Researcher: The target is the beta subunit of a C-deglycosylation enzyme from Burkholderiaceae.

Target sequence: MFDKYIICENSLRQHVENGETRRYSVGVRLPYYRALGLSMVEQIALTIDGEPVAREHMTLTVADGRFPVAELGSALDARWGFGEIARLEVDGTLPQTGGAHDVQIEQHLRISYLPFTLVGKDRKQLAVV

Starting binder: QHRPTFDIEDQSPESLRELARLMRERLKKQPSKDLMDYVRHLAKYIAEKGGMSEEEFLDLVFNQ

Co-folded model of the target and the binder:
């Protein structure tokens, strides 16, 4: 329903410190039609230019706080709103490519009243802004 | 317990029938307003994508 809106256009950023890129980030939305507790986000998988990003290198920032992706299951009081743009930050550098980067994301949502884990997927070409 | 995954962009007849079966089985065991609301949204989405009509999907969920 909302898969094509997961990756925000014009949202890929690099964060430079002391002349070196140490982090990058992308804006992402929840692929669900209502707010969800962060502890219900079972998995976020990010692939940049064909290279999977290690789960322990990712941090998600929503209005309710900043959480390591590996620790979302313990974020019991934080929610991700419908349409809210979260910032997905990665410790590391973007692979060197000309211009645009291939950004691929997959989210697994464990929603208590559904009989399955809901999978949302998106893939876009983004230039650093 | 093992929990299946579902990709809502998979509009194949096989996937949509399995989805309807999973919804029907959950509604039998644990009906809820939240589940009913999702089934309604899902039926409209499936019809928009052209996988089957809203009425046909709801029939598979409720009348099987």
């Amino acid at each position: 329903m909302f898969d094509k809106y997961i990756i925000c256009e014009n949202s890929l950023r690099q964060h430079v410190e002391n002349g070196e890129t140490r982090r990058y980030s992308v804006g992402v939305r929840l692929p669900y039609y209502r707010a969800l507790g962060l502890s219900m986000v079972e998995q976020i998988a990010l692939t940049i230019d064909g290279e999977p990003v290690a789960r322990e290198h990712m941090t998600l920032t929503v209005a309710d706080g900043r959480f390591p992706v590996a620790e979302l299951g313990s974020a019991l009081d934080a929610r991700w709103g419908f349409g809210e743009i979260a910032r997905l930050e990665v410790d590391g550098t973007l692979p060197q490519t000309g211009g645009a980067h291939d950004v691929q994301i997959e989210q697994h949502l464990r929603i208590s009243y559904l009989p399955f884990t809901l999978v949302g997927k998106d893939r876009k070409q983004l230039a650093v802004v | 317990q093992h929990r299946p995954t579902f990709d809502i962009e998979d509009q194949s007849p096989e996937s949509l029938r399995e989805l309807a079966r999973l919804m029907r089985e959950r509604l039998k065991k644990q009906p809820s307003k939240d589940l009913m609301d999702y089934v309604r949204h899902l039926a409209k989405y499936i019809a928009e994508k052209g996988g089957m009509s809203e009425e046909e999907f709801l029939d598979l969920v409720f009348n099987q």

Modeller: Every structure and binding outcome here is a computational prediction, not a measurement.

Researcher: What happens to affinity when I8L is introduced into the binder?

Modeller: Predicted affinity holds steady, so the starting design remains the incumbent, our best so far. This loop residue trades contact with target M1 for target L118, apparently an even exchange of hydrophobic partners.

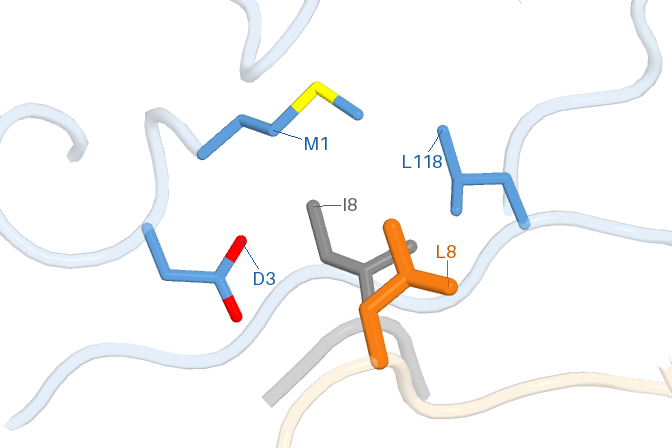
I8L beside target M1, D3 and L118, with the old side chain gray, the new one orange and target residues blue. In every panel, a dashed line is a polar contact in that particular model; the discussion ignores those that don't recur across predictions.

Researcher: If we swap in Y38I, does the binder hold on any differently?

Modeller: Yes, it is predicted to lose hold, so tyrosine stays. From helix 2, its ring lies against target M1, Y32, Y33 and L114. The isoleucine variant cannot be placed reliably; a short, branched side chain probably cannot span that patch.

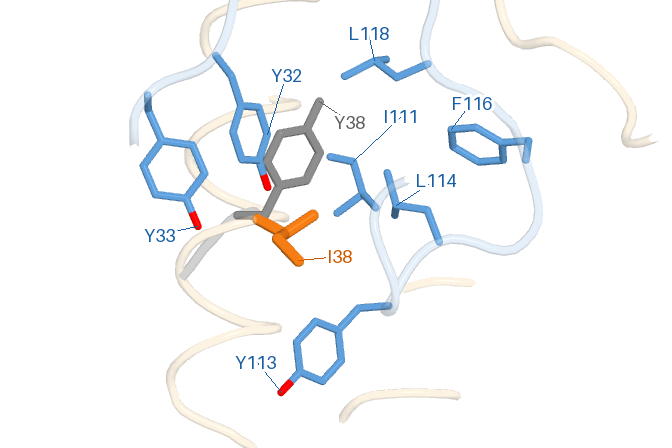
Y38I with target Y32, Y33, L114 and their neighbours.

Researcher: Briefly: D34E and binding?

Modeller: It improves predicted binding and joins the incumbent. In helix 2, aspartate forms a salt bridge with target R34 and touches target Y113. The longer glutamate keeps only the Y113 contact, so the contacts do not explain the gain.

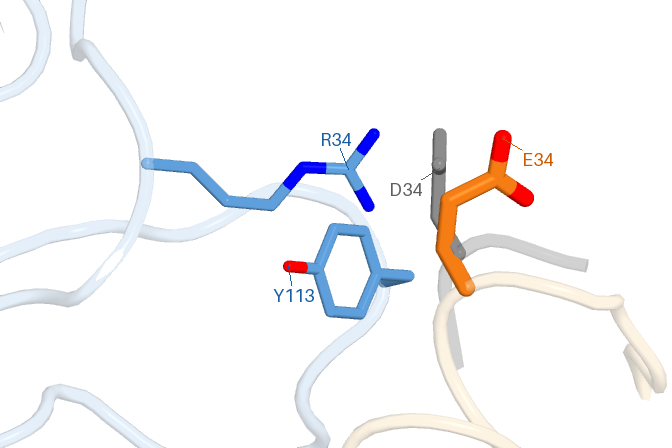
D34E beside target R34 and Y113.

Researcher: With Y45F, would the binder hold on more firmly?

Modeller: No, less firmly in the prediction, so Y45 stays. Either ring reaches target M1 from helix 2. Elsewhere, binder E9 loses a hydrogen bond to that methionine's backbone while binder R3 gains one to target T117, leaving the cause unclear.

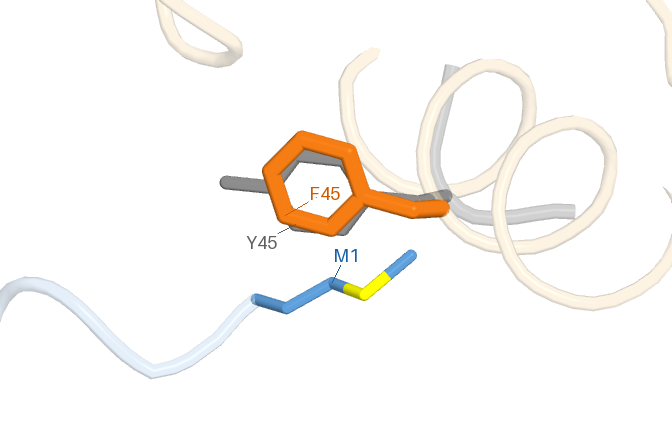
Y45F next to target M1.

Researcher: After R26Y, does the binder attach better than before?

Modeller: No, it is predicted to attach less well, and arginine stays. From helix 1, R26 hydrogen-bonds to the backbone of target S112, Y113 and L114 and rests against P115. The variant has no dependable placement; tyrosine probably cannot replace arginine's flexible reach and multiple donors.

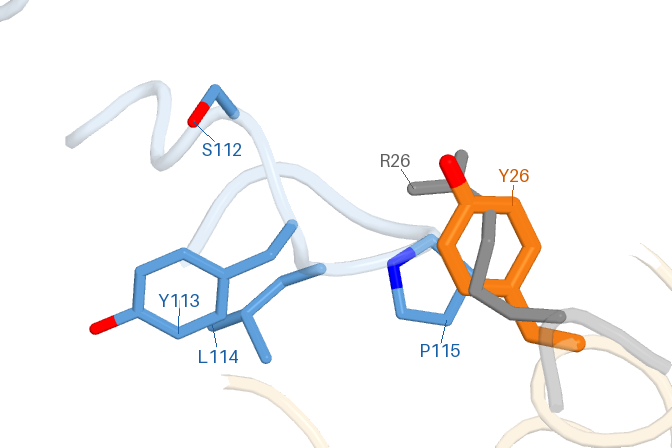
R26Y with target S112, Y113, L114 and P115.

Researcher: Does L22F reduce the binder's affinity?

Modeller: Yes, computed affinity seems to decrease, so leucine stays. This helix 1 residue touches target P115, and phenylalanine adds target F116. The bulkier ring may fit awkwardly, though the contacts alone do not account for the loss.

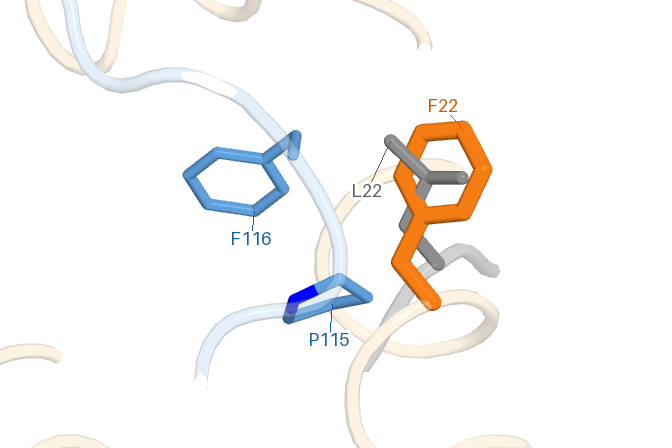
L22F beside target P115 and F116.

Researcher: What happens to affinity with L35P?

Modeller: Predicted affinity rises, and the incumbent takes P35. Both residues touch target Y113. Binder R3 gains a hydrogen bond to target T117, binder L22 reaches target F116, and binder D7 no longer sits near the like-charged target D3, though some other contacts go. Proline restricts the backbone and may settle the early part of helix 2.

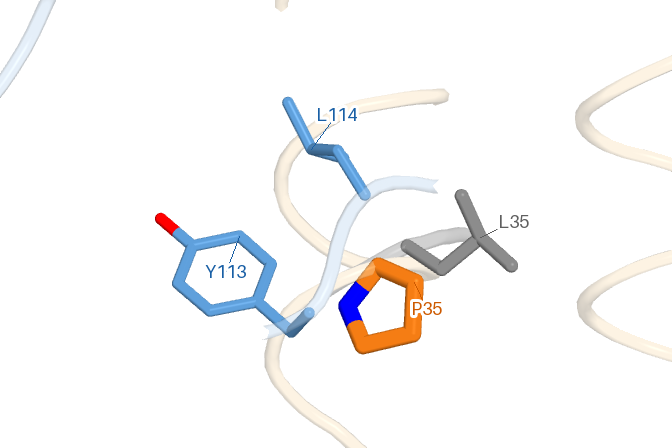
L35P with target Y113 and L114.

Researcher: If we swap I8L into this incumbent, does it hold on any differently?

Modeller: Not really; the prediction is much as before, and I8 stays. Isoleucine only grazes target L118 and V119. Leucine meets both, plus target M1, and makes a backbone hydrogen bond with V119. Losses elsewhere, including binder L22's contact with target F116, may offset that.

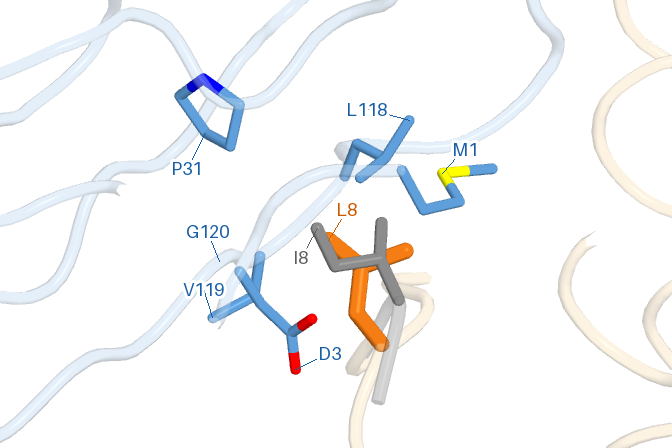
I8L near target M1, L118 and V119.

Researcher: Briefly: E34K and binding?

Modeller: No appreciable predicted effect, so E34 stays. Lysine keeps the contact with target Y113 while bringing a positive charge near target R34. Since reversing the charge is tolerated, side-chain length may matter more here, which would also fit aspartate's poorer showing.

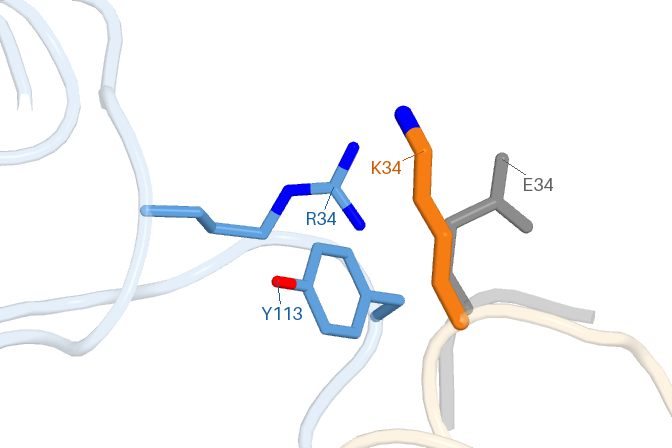
E34K beside target R34 and Y113.

Researcher: With Y38F, would the binder hold on more firmly?

Modeller: Yes, more firmly in the prediction, and F38 is carried forward. It keeps tyrosine's current contacts with target Y32, Y33, L114, F116 and L118 and adds target F2. Removing the hydroxyl while keeping the ring plausibly suits this largely hydrophobic patch.

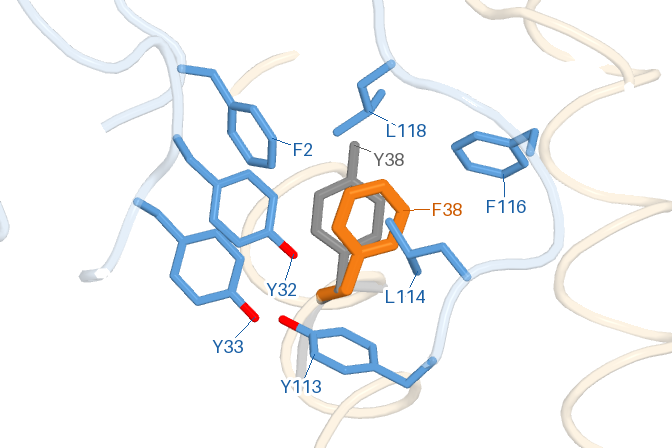
Y38F among target F2, Y32, Y33, L114, F116 and L118.

Researcher: After F6T, does the binder attach better?

Modeller: No, it is predicted to attach far less well, so F6 stays. This strand residue pairs its backbone with target T117 and V119 and lays its ring against target F116. No trustworthy bound arrangement emerges for threonine. Although it suits strands, it probably cannot replace the aromatic packing.

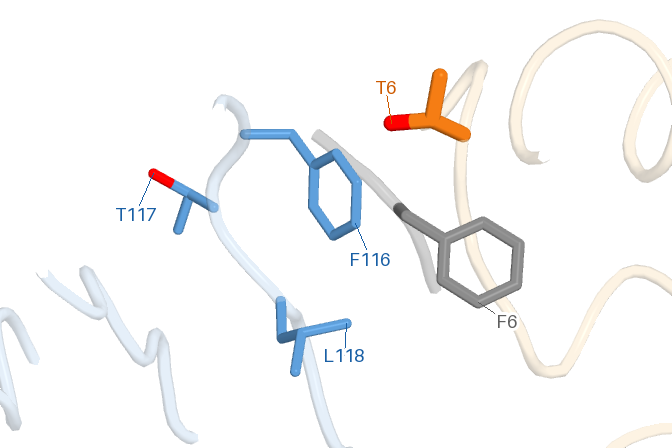
F6T laid onto the earlier design's pose, with target F116, T117 and L118.

Researcher: Does I8L reduce affinity now that the binder carries F38?

Modeller: No, predicted affinity seems to increase, and L8 joins the incumbent. Both residues touch target F2 and V119 and share the backbone bond to V119. Leucine adds target L118, which binder F38 releases. The same mutation is neutral in the earlier trials, so its value appears to depend on its surroundings.

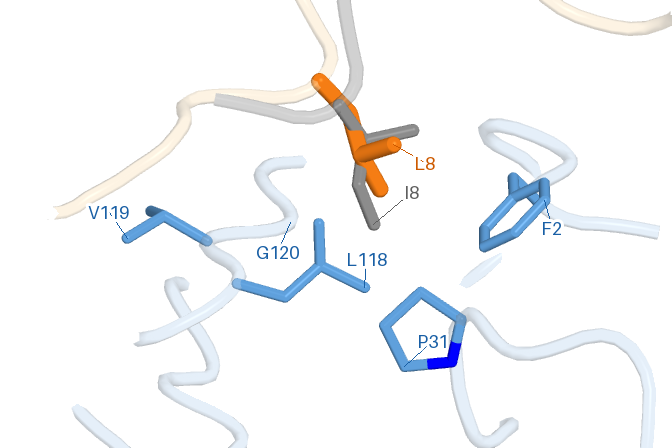
I8L with target F2, L118 and V119.

Researcher: What happens to affinity when Y45F enters this incumbent?

Modeller: Computed affinity holds steady, and Y45 stays. Tyrosine now rests against target F2; phenylalanine keeps that contact and adds target D3. Removing this hydroxyl brings no advantage in either background.

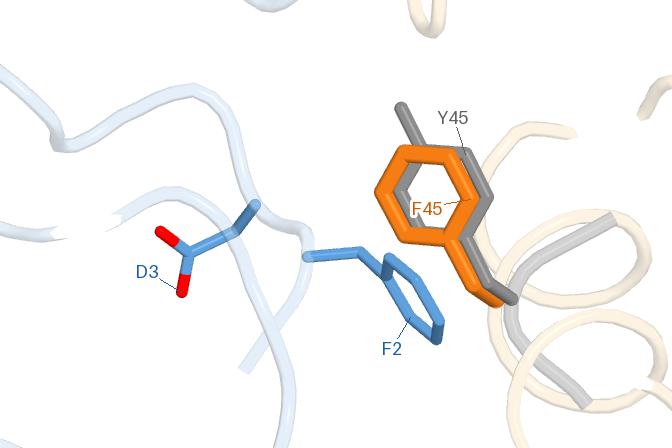
Y45F beside target F2 and D3.

Researcher: If we swap in L8V, does the binder hold on differently?

Modeller: Yes, it is predicted to lose hold, so leucine stays. Valine preserves the backbone bond to target V119 but no longer reaches target L118, and binder L42 loses target F2. Binder F6 and F38 pick up L118, apparently without making up for the shorter side chain.

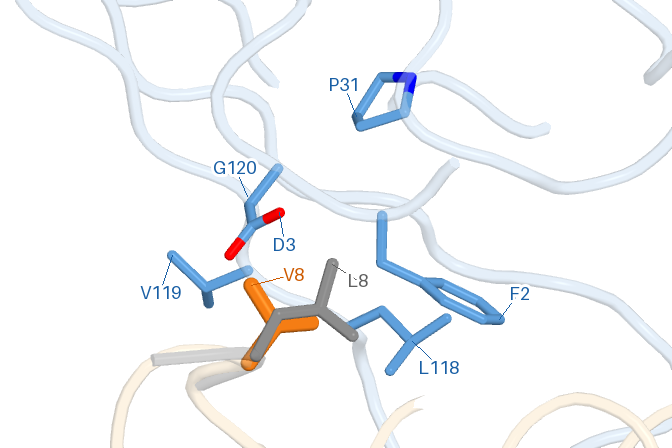
L8V near target F2, L118 and V119.

Researcher: Briefly: M23S and binding?

Modeller: It greatly impairs predicted binding, so M23 stays. From helix 1, methionine lies across target L114, P115 and F116. The serine variant cannot be positioned with confidence; such a small, polar residue probably leaves that hydrophobic stretch poorly covered.

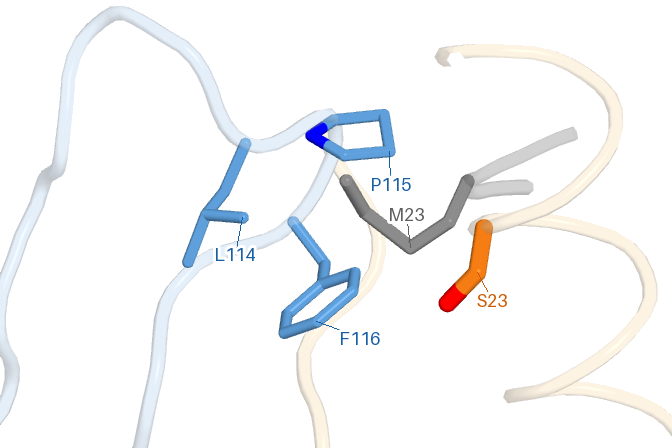
M23S with target L114, P115 and F116.

Researcher: With R26W, would the binder hold on more firmly?

Modeller: No, far less firmly in the prediction, and R26 stays. Tryptophan retains arginine's backbone hydrogen bond to target Y113 and its contact with target P115, and adds packing against target Y113 and L114. Those contacts do not explain the drop, but both aromatic substitutions fare worse, suggesting that arginine's flexibility or charge matters.

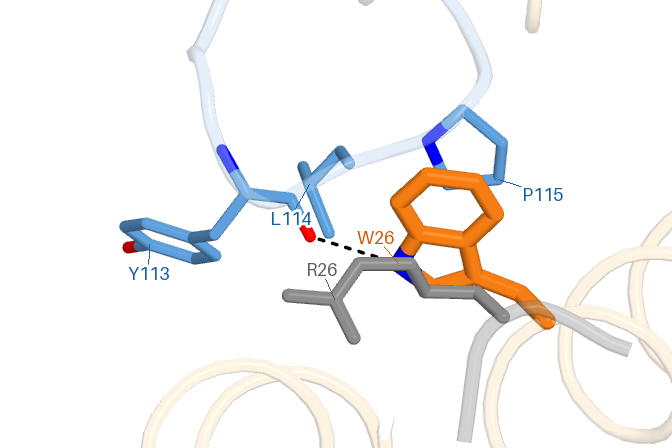
R26W beside target Y113, L114 and P115.

Researcher: Which design comes out best overall?

Modeller: The one carrying I8L, D34E, L35P and Y38F. It is predicted to bind far better than the start, with a confidently modelled interface.

Its sequence: QHRPTFDLEDQSPESLRELARLMRERLKKQPSKEPMDFVRHLAKYIAEKGGMSEEEFLDLVFNQ

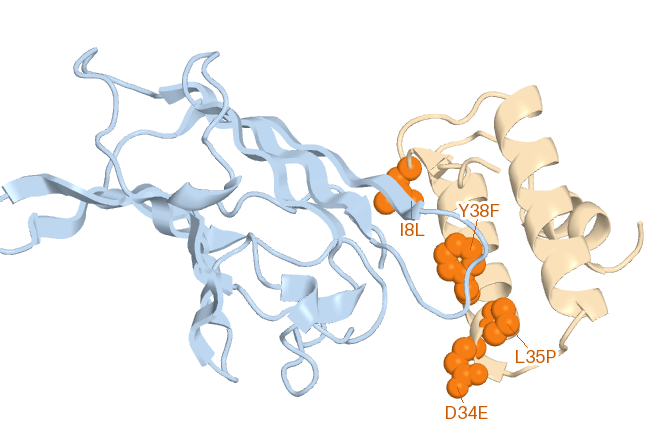
The whole final complex, with the target pale blue, the binder pale orange and side chains that differ from the start as orange spheres.

Researcher: What does this target want from a binder?

Modeller: The predictions favor backbone pairing with the target strand at T117 and V119, supplied by binder P4, F6 and L8, together with hydrophobic cover for the target loop from Y113 to F116 and nearby F2, Y32 and Y33. On the binder, that means phenylalanine at 6 and 38, a long nonpolar methionine at 23, and leucine at 8 once F38 is present. They also favor arginine at 26 to bond to the loop's backbone, proline at 35, and a longer side chain of either charge at 34.

They disfavor the smaller replacements tried at binder positions 6, 8, 23 and 38, and aromatic rings at 22 and 26, and they give no reason to remove the hydroxyl at 45. Added contacts alone do not ensure better predicted binding.